# Editing a helical minibinder against a CopG domain protein

The target is a ribbon-helix-helix CopG domain-containing protein from Lactobacillales: MAELKVRDLSEQDLAGIESSAKRAHLSREAYLRELIHHDATDHLLSGDVSDLRELTRQMAIIIEQNTKAYLDFVDAVRRLPSEN

The starting design is a minibinder of 93 residues: SEVDDALARMRKNNKILKELIDRFIDFIDDHDDDDDDVEELKRLLRQYVNLNDEIAKRGFDDDDDDDDDDDDDDVFDSIDEIIRLARRILRLL

The two are predicted to dock like this:
């Protein structure tokens, strides 16, 4: 078995993991092993409408945020004092 | 400046979008989808990334002879275009 060291985890994330592990009746390390195993095996494919749906949702959110950034740019340029 | 802040947001969004769009297209290609709407969506997403990059490059060096501001002021015309493209993409998602 190999060992993995992860540094720079936030206190908020660690507290969240601790809470989730407790709900699952697992130690923090056992819960993390389950997460890693699930992600590693789920990375293979499971015919995943749900993964595509999540990517689509994320894309839609970022595309809308980008549209807003462009509109904010136009508005900011129009407010520059050099217009009058 | 507020203009610089908006440009920084545009650059940040550009990086995130490239990553997400690449992952989306890779996912679709791995799953052998031949739906016409999916092919159109992939084409539009590639156009979106390219136009996003073009706006980023031109946003800092807008020295194309601005005599005809209606005609060749690419940045605002390109912004109009990318917003229309975004709307088409969102209708297909």

The site is a largely helical stretch of the target, with acidic Asp48 and Asp51 near one end. Leu52, Leu55, Met59, Ile62 and Ile63 form a hydrophobic strip, followed by polar Asn66 and Thr67 and a nonpolar patch around Tyr70, Phe73 and Val74. All three binder helices touch the site. Every structure and outcome here comes from computer prediction, and none has been measured.

Each candidate is built from the current lead, initially the starting design, and compared with it. Edits always refer to binder residues.

1. Leu7Val + Leu17Pro + Leu20Tyr alters three leucines of helix 1. Leu7 rests on target Phe73, Leu17 on target Ile62, Ile63 and Asn66, and Leu20 on target Gln58, Met59 and Ile62. The candidate is predicted to bind far worse. The model cannot place it with confidence, so its contacts are unknown. Proline breaks helical hydrogen bonding and is the likeliest cause, though the other edits may contribute.

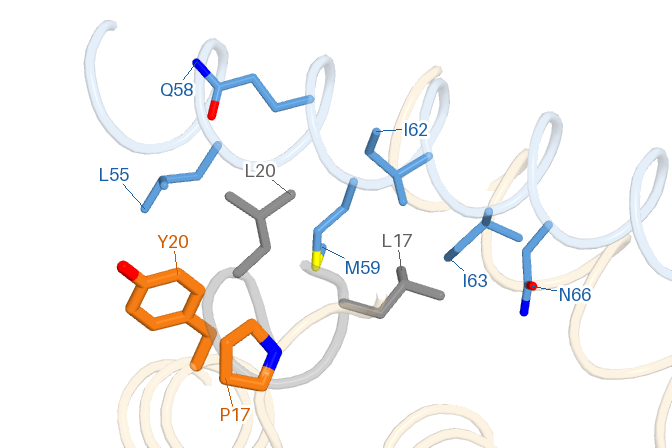
Leu20Tyr and Leu17Pro are laid onto the earlier pose near target Met59, Ile62 and Ile63, with old side chains gray, new ones orange and target residues blue. Dashes in these pictures mark polar contacts in a single prediction; the text goes by what most predictions agree on, which may be fewer bonds.

2. Leu7Gln + Leu17Asn + Phe76Met + Ile82Phe revisits two of those leucines. In helix 3, Phe76 touches target Val74 and Val77, and Ile82 touches target Tyr70. Predicted binding is weaker. Three positions keep their partners, but Asn17 loses target Ile63. Polar amides probably cover these nonpolar surfaces less well than leucine does.

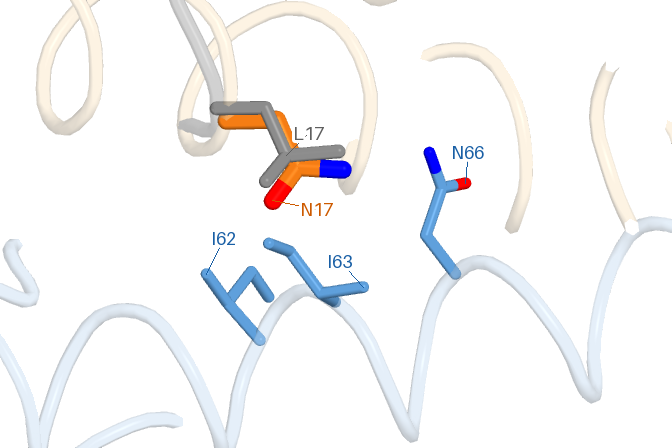
Leu17Asn is shown beside target Ile62, Ile63 and Asn66, with the old binder laid onto the new pose.

3. Met10Ile + Ile28Leu + Asp33Ile + Val75Ile involves one well-engaged residue, Met10, which lies against target Ala69, Tyr70 and Phe73. Ile28 grazes target Leu52, while Asp33 and Val75 have no lasting partner. The set is expected to help, and it becomes the current lead. Ile10 keeps target Ala69 and Tyr70, Ile75 brushes target Phe73, and binder Asn13 gains a hydrogen bond to target Asn66. That bond may contribute, but no single edit can be credited.

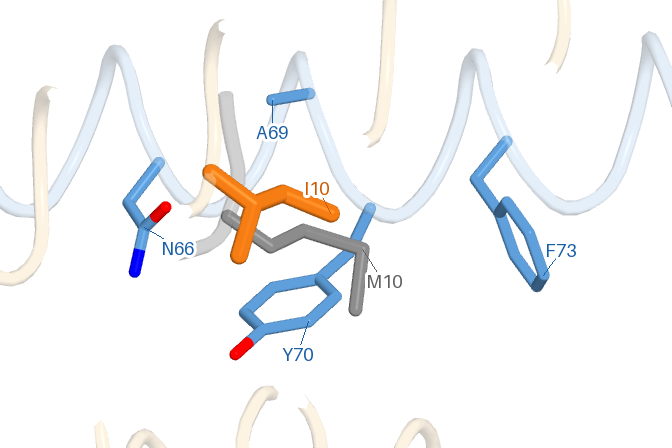
Met10Ile is shown with target Asn66, Ala69, Tyr70 and Phe73.

4. Phe76Tyr + Leu93Gln changes the ring against target Val74 and the terminal leucine, which covers target Thr56, Met59 and Ala60. This candidate is predicted to bind worse. Tyr76 keeps its contact, but Gln93 reaches only target Thr56. Uncovering the nonpolar methionine and alanine is a plausible cost.

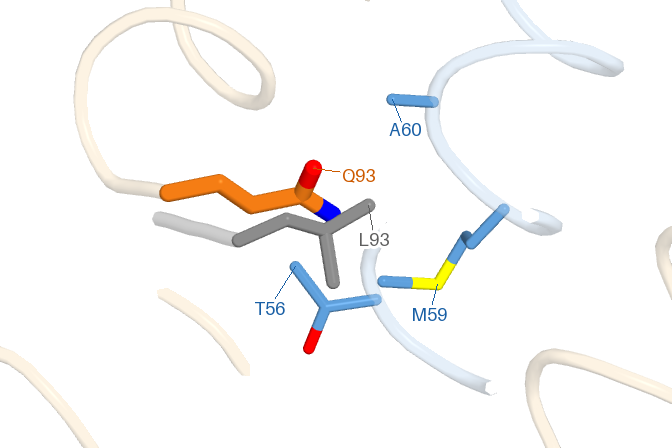
Leu93Gln is shown with target Thr56, Met59 and Ala60.

5. Ile10Val + Leu28Tyr + Tyr48Phe + Phe76Pro spans all three helices. Ile10 touches target Ala69 and Tyr70, Leu28 skims target Leu52, and Phe76 meets target Val74. Tyr48 rests on target Ile63 and hydrogen-bonds to target Asn66. Predicted binding is much weaker. Val10 keeps its partners and Tyr28 settles against target Leu52, but Pro76 loses contact. Phe48 lacks the bonding hydroxyl, and binder Asn13 also releases target Asn66. The lost bonds and a proline in helix 3 could both matter.

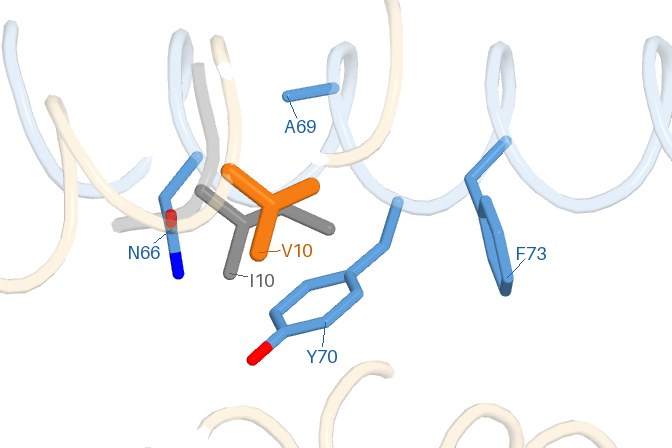
Ile10Val is shown with target Asn66, Ala69, Tyr70 and Phe73.

6. Phe27Ile + Arg58Phe + Ala86Glu replaces a ring lying on target Asp48 and Leu52, an arginine with no steady partner, and an alanine just within reach of target Ile63 and Thr67. Predicted binding is stronger, and these edits join the current lead. Ile27 keeps target Leu52, and Phe58 makes no steady contact. Glu86 lies against target Ile63 and Thr67 and hydrogen-bonds to the threonine, while binder Asn14 gains a bond to target Asn66. Glutamate's reach and polar tip seem suited to this mixed surface, although its effect is not isolated.

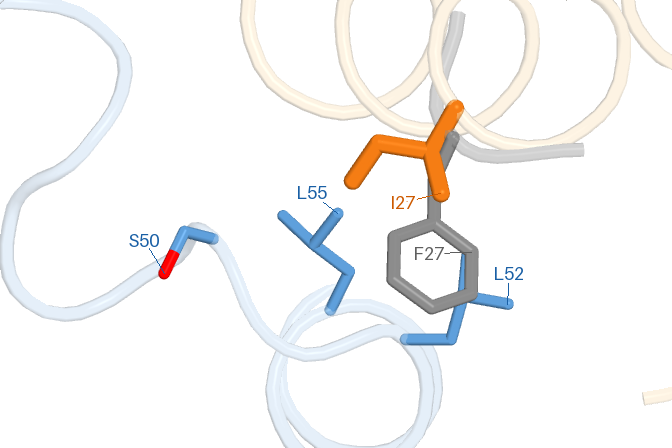
Phe27Ile is shown near target Ser50, Leu52 and Leu55, with the old binder laid onto the new pose.

7. Asp30Arg + Asp62Val removes two acidic residues, in helices 1 and 2, that make no steady contact with the target. The pair is expected to help and is carried into the current lead. Arg30 forms a salt bridge with target Asp48, while Val62 stays out of contact. Replacing a like charge with an opposite one probably explains the gain, though making this acidic binder less negative overall could also contribute.

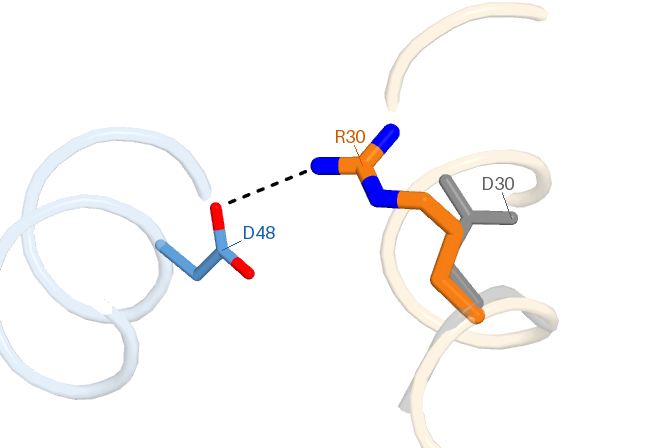
Asp30Arg is shown with target Asp48, with the old binder laid onto the new pose.

8. Phe24Ser + Asp26Lys + Leu93Gln edits both residues' sides of a shared contact: Phe24 covers target Leu52, Leu55 and Met59, and Leu93 covers target Thr56, Met59 and Ala60. Asp26 has no regular partner. The combination is expected to hurt badly. The binder shifts, Ser24 only grazes the strip, and neither Lys26 nor Gln93 holds a contact. Losing two large hydrophobic groups around target Met59 likely loosens the fit.

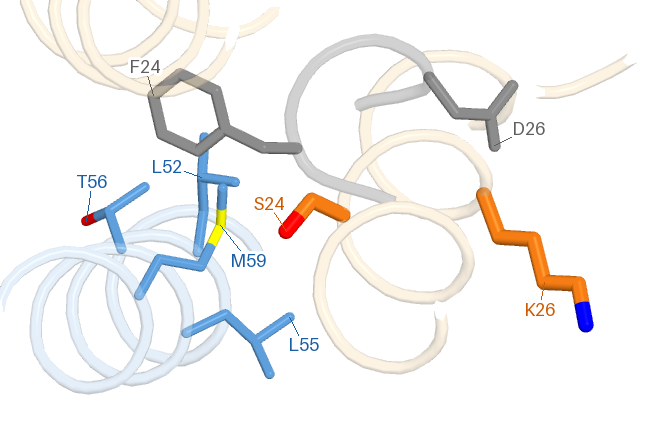
Phe24Ser and Asp26Lys are shown with target Leu52, Leu55, Thr56 and Met59.

9. Leu7Ile + Ile55Leu swaps isomers at positions facing target Phe73 and Tyr70, respectively. Predicted binding is essentially unchanged, and the current lead stays. Both new residues keep their aromatic partners, and binder Phe60 picks up target Phe73 as binder Ile10 lets it go. These positions appear to accept either branching pattern.

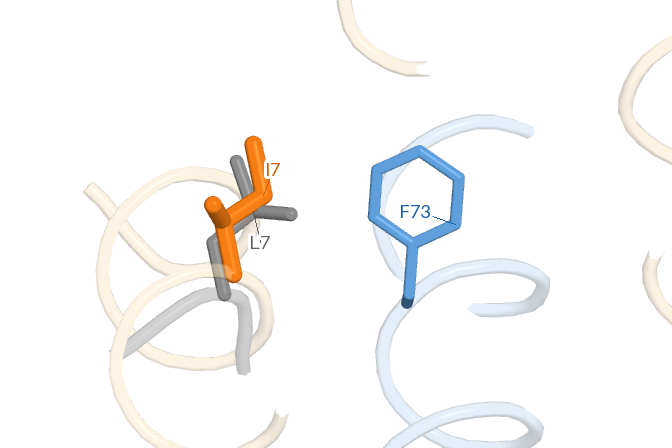
Leu7Ile is shown beside target Phe73.

10. Ala6Leu + Tyr48Arg + Leu93Val enlarges the alanine against target Asp72 and Phe73. It also replaces the tyrosine at target Ile63 and Asn66 and shortens the leucine over target Thr56, Met59 and Ala60. The result is predicted to bind worse. Leu6 keeps its partners, but Arg48 only brushes target Asn66 and Tyr70, and Val93 retains just target Thr56. Binder Arg9 also loses its salt bridge to target Asp72. Any of these losses could contribute.

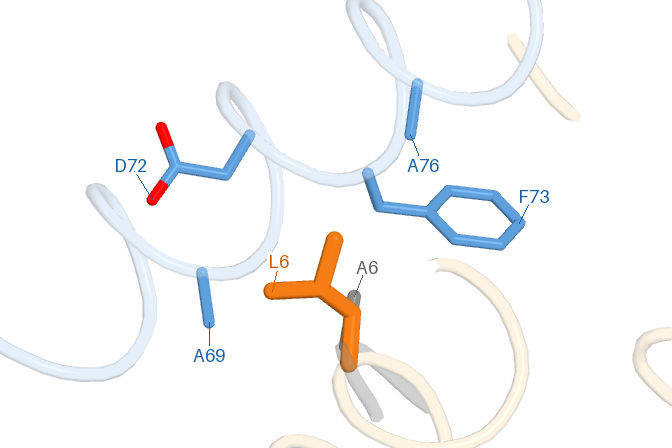
Ala6Leu is shown with target Ala69, Asp72, Phe73 and Ala76.

11. Asn13Ile + Ile27Phe + Ile55Leu replaces an asparagine that touches target Ile62 and hydrogen-bonds to target Asn66. Ile27 currently meets target Asp48 and Leu52, and Ile55 meets target Tyr70. These edits are expected to hurt. Phe27 and Leu55 keep those partners. Ile13 touches target Gln65 and Asn66, but its side chain cannot hydrogen-bond, and the bond from binder Asn14 disappears too. Since Ile55Leu was tolerated in candidate 9, the lost bonds to target Asn66 are a reasonable suspect.

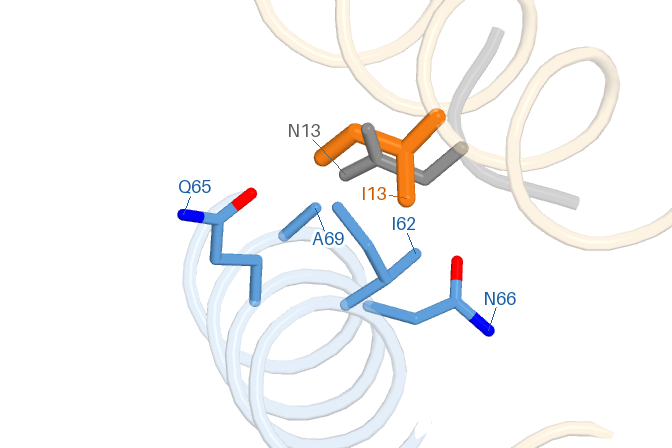
Asn13Ile is shown with target Ile62, Gln65, Asn66 and Ala69.

12. Ala6Phe + Tyr48Ser puts a ring in place of the alanine at target Asp72 and Phe73, and removes the ring at target Ile63 and Asn66. Predicted binding is far weaker. The binder moves, with Phe6 now on target Ala69, Tyr70 and Phe73, and binder Val3 off target Ala76 and Val77. Ser48 touches target Ile63 but makes no bond to target Asn66. Bulk at position 6 may displace helix 1, while serine probably lacks tyrosine's reach.

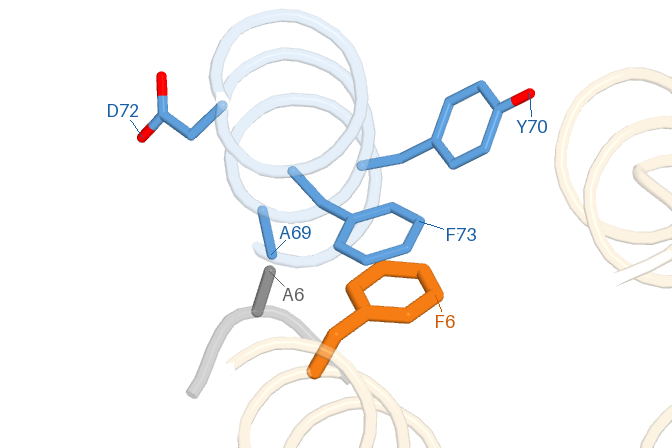
Ala6Phe is shown with target Ala69, Tyr70, Asp72 and Phe73.

13. Ile10Leu + Ile27Val + Asn52Asp + Ile82Val makes four conservative changes. Ile10 touches target Ala69, Tyr70 and Phe73, and Ile27 touches target Asp48 and Leu52. Asn52 hydrogen-bonds to target Tyr70, which Ile82 also contacts. The candidate is predicted to bind much worse. Leu10 loses target Phe73 and Val27 loses target Asp48, yet Val82 keeps its partner and Asp52 bonds to both target Asn66 and Tyr70. The contacts do not account for so large a drop, though partly burying a new charge may be costly.

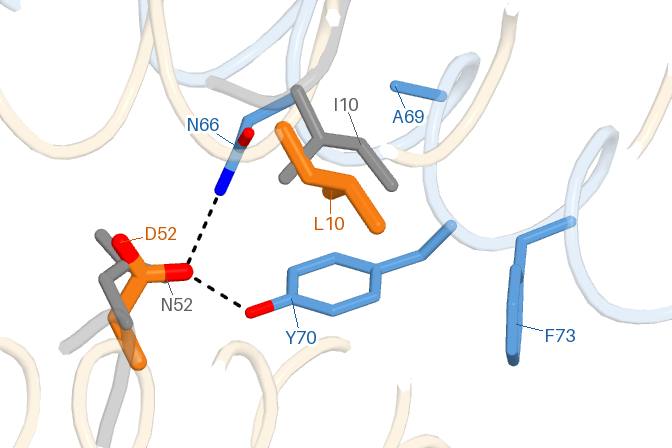
Ile10Leu and Asn52Asp are shown with target Asn66, Ala69, Tyr70 and Phe73.

14. Leu17Met + Lys18Ile + His31Asn changes the leucine on target Ile62, Ile63 and Asn66, a lysine with no steady contact, and a histidine that touches and hydrogen-bonds to target Asp48. The edits are expected to hurt severely. The binder sits differently, with Met17 barely reaching target Asn66 and Tyr70, and neither Ile18 nor Asn31 engaged. Helix 1 may have lost anchors at both its middle and its end.

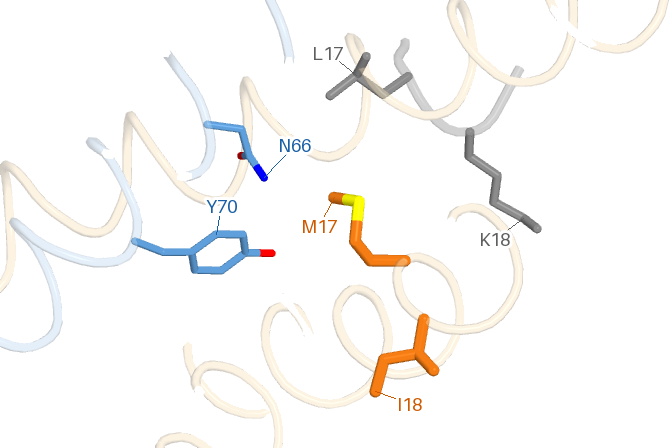
Leu17Met and Lys18Ile are shown near target Asn66 and Tyr70, with the old binder laid onto the new pose.

15. Glu86Gln + Leu93Gln neutralizes the glutamate at target Ile63 and Thr67 and replaces the leucine on target Thr56, Met59 and Ala60. Predicted binding is much weaker. Neither glutamine keeps a contact, and binder Ile83 leaves target Tyr70. The end of helix 3 seems to lose its grip, but the two edits' shares cannot be separated.

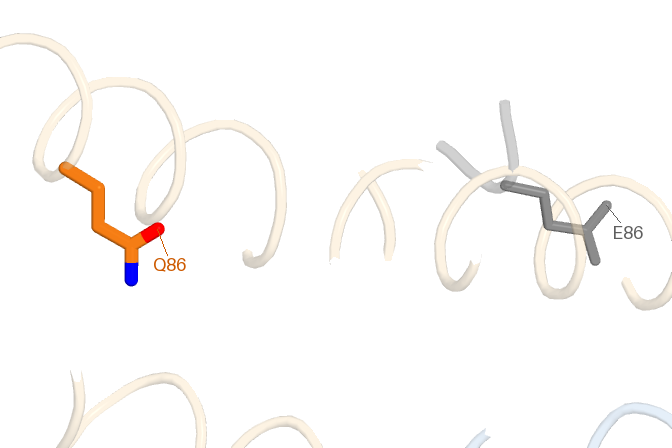
Glu86Gln is shown with the old binder laid onto the new pose and no target residue near enough to draw.

16. Leu17Met + Phe24Asp edits the leucine on target Ile62, Ile63 and Asn66 and the ring on target Leu52, Leu55 and Met59. This pair is predicted to bind worse. Met17 stays engaged, now with target Met59, Ile62 and Ile63, whereas Asp24 keeps only target Met59. A short, charged side chain is probably a poor cover for the target's leucines.

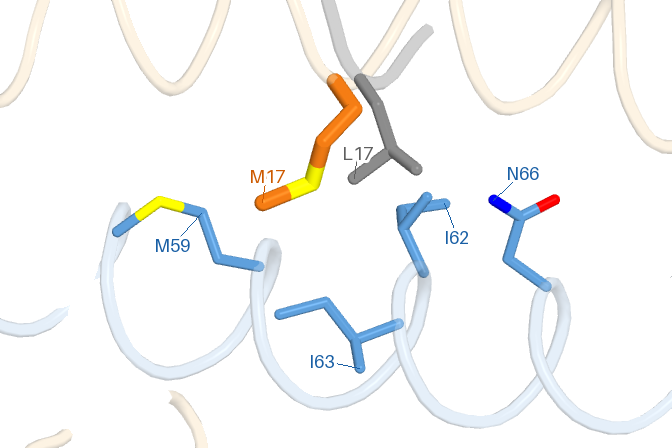
Leu17Met is shown with target Met59, Ile62, Ile63 and Asn66.

17. His31Asn + Leu93Ile replaces the histidine bonded to target Asp48 and changes the branching of the residue on target Thr56, Met59 and Ala60. Predicted binding is far weaker. Ile93 keeps those partners, but Asn31 has none, and the binder shifts, losing the salt bridge from its Glu2 to target Arg79. Candidate 14 shares both His31Asn and a shift, which suggests that the histidine helps hold helix 1 in register.

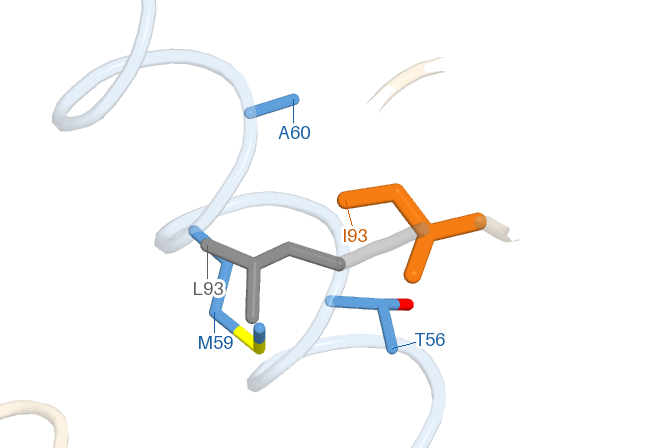
Leu93Ile is shown with target Thr56, Met59 and Ala60, with the old binder laid onto the new pose.

18. Arg9Val + Phe24Gln replaces an arginine that touches target Ala69 and pairs with target Asp72, along with the ring on target Leu52, Leu55 and Met59. The edits are expected to hurt. Val9 keeps target Ala69 but cannot form the salt bridge, and Gln24 loses target Leu55. Both losses plausibly count, and the second fits the weaker predictions with serine and aspartate at position 24.

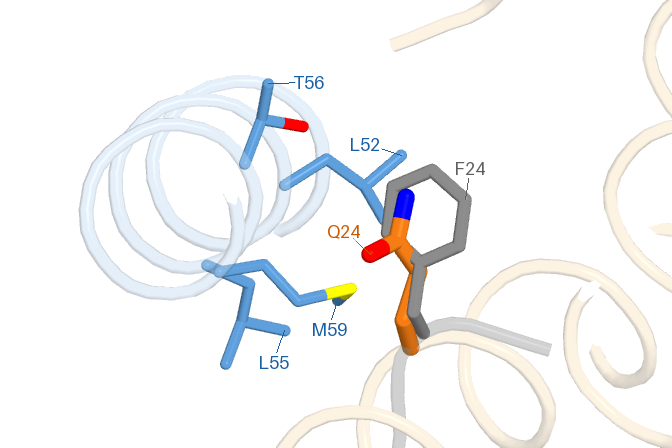
Phe24Gln is shown with target Leu52, Leu55, Thr56 and Met59.

The best design overall is candidate 7, which carries the edits of candidates 3, 6 and 7. It is predicted to bind far better than the starting design, and its interface is modelled with confidence.

Its sequence is: SEVDDALARIRKNNKILKELIDRFIDILDRHDIDDDDVEELKRLLRQYVNLNDEIAKFGFDVDDDDDDDDDDDDIFDSIDEIIRLERRILRLL

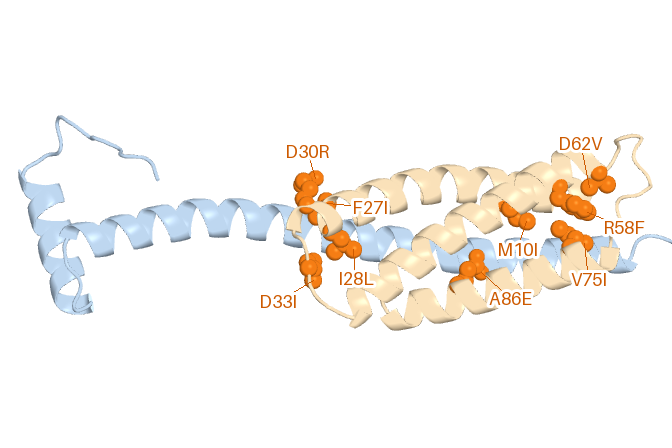
The whole final complex shows the target in pale blue and the binder in pale orange, with side chains that differ from the start as orange spheres.

The predictions favor continuous hydrophobic cover along this target, although edits made in groups leave each position's role an inference. Binder Leu17, Leu20, Phe24 and Leu93 cover the strip from target Leu52 to Ile63. Binder Val3, Ala6, Ile10, Phe76 and Ile79 cover the patch around target Tyr70, Phe73 and Val74, and either leucine or isoleucine appears to serve at binder positions 7 and 55.

They also favor matching the target's polar groups. Binder Asn13, Asn14 and Tyr48 hydrogen-bond to target Asn66, and binder Glu86 to target Thr67. Binder Arg30 and His31 meet target Asp48, while binder Arg9 and Glu2 pair with target Asp72 and Arg79.

The changes to avoid, by these predictions, are proline in the contacting helices, small or polar replacements for binder Phe24 and Leu93, extra bulk at position 6, and loss of the hydrogen bonds made by binder Asn13, His31, Tyr48 and Glu86.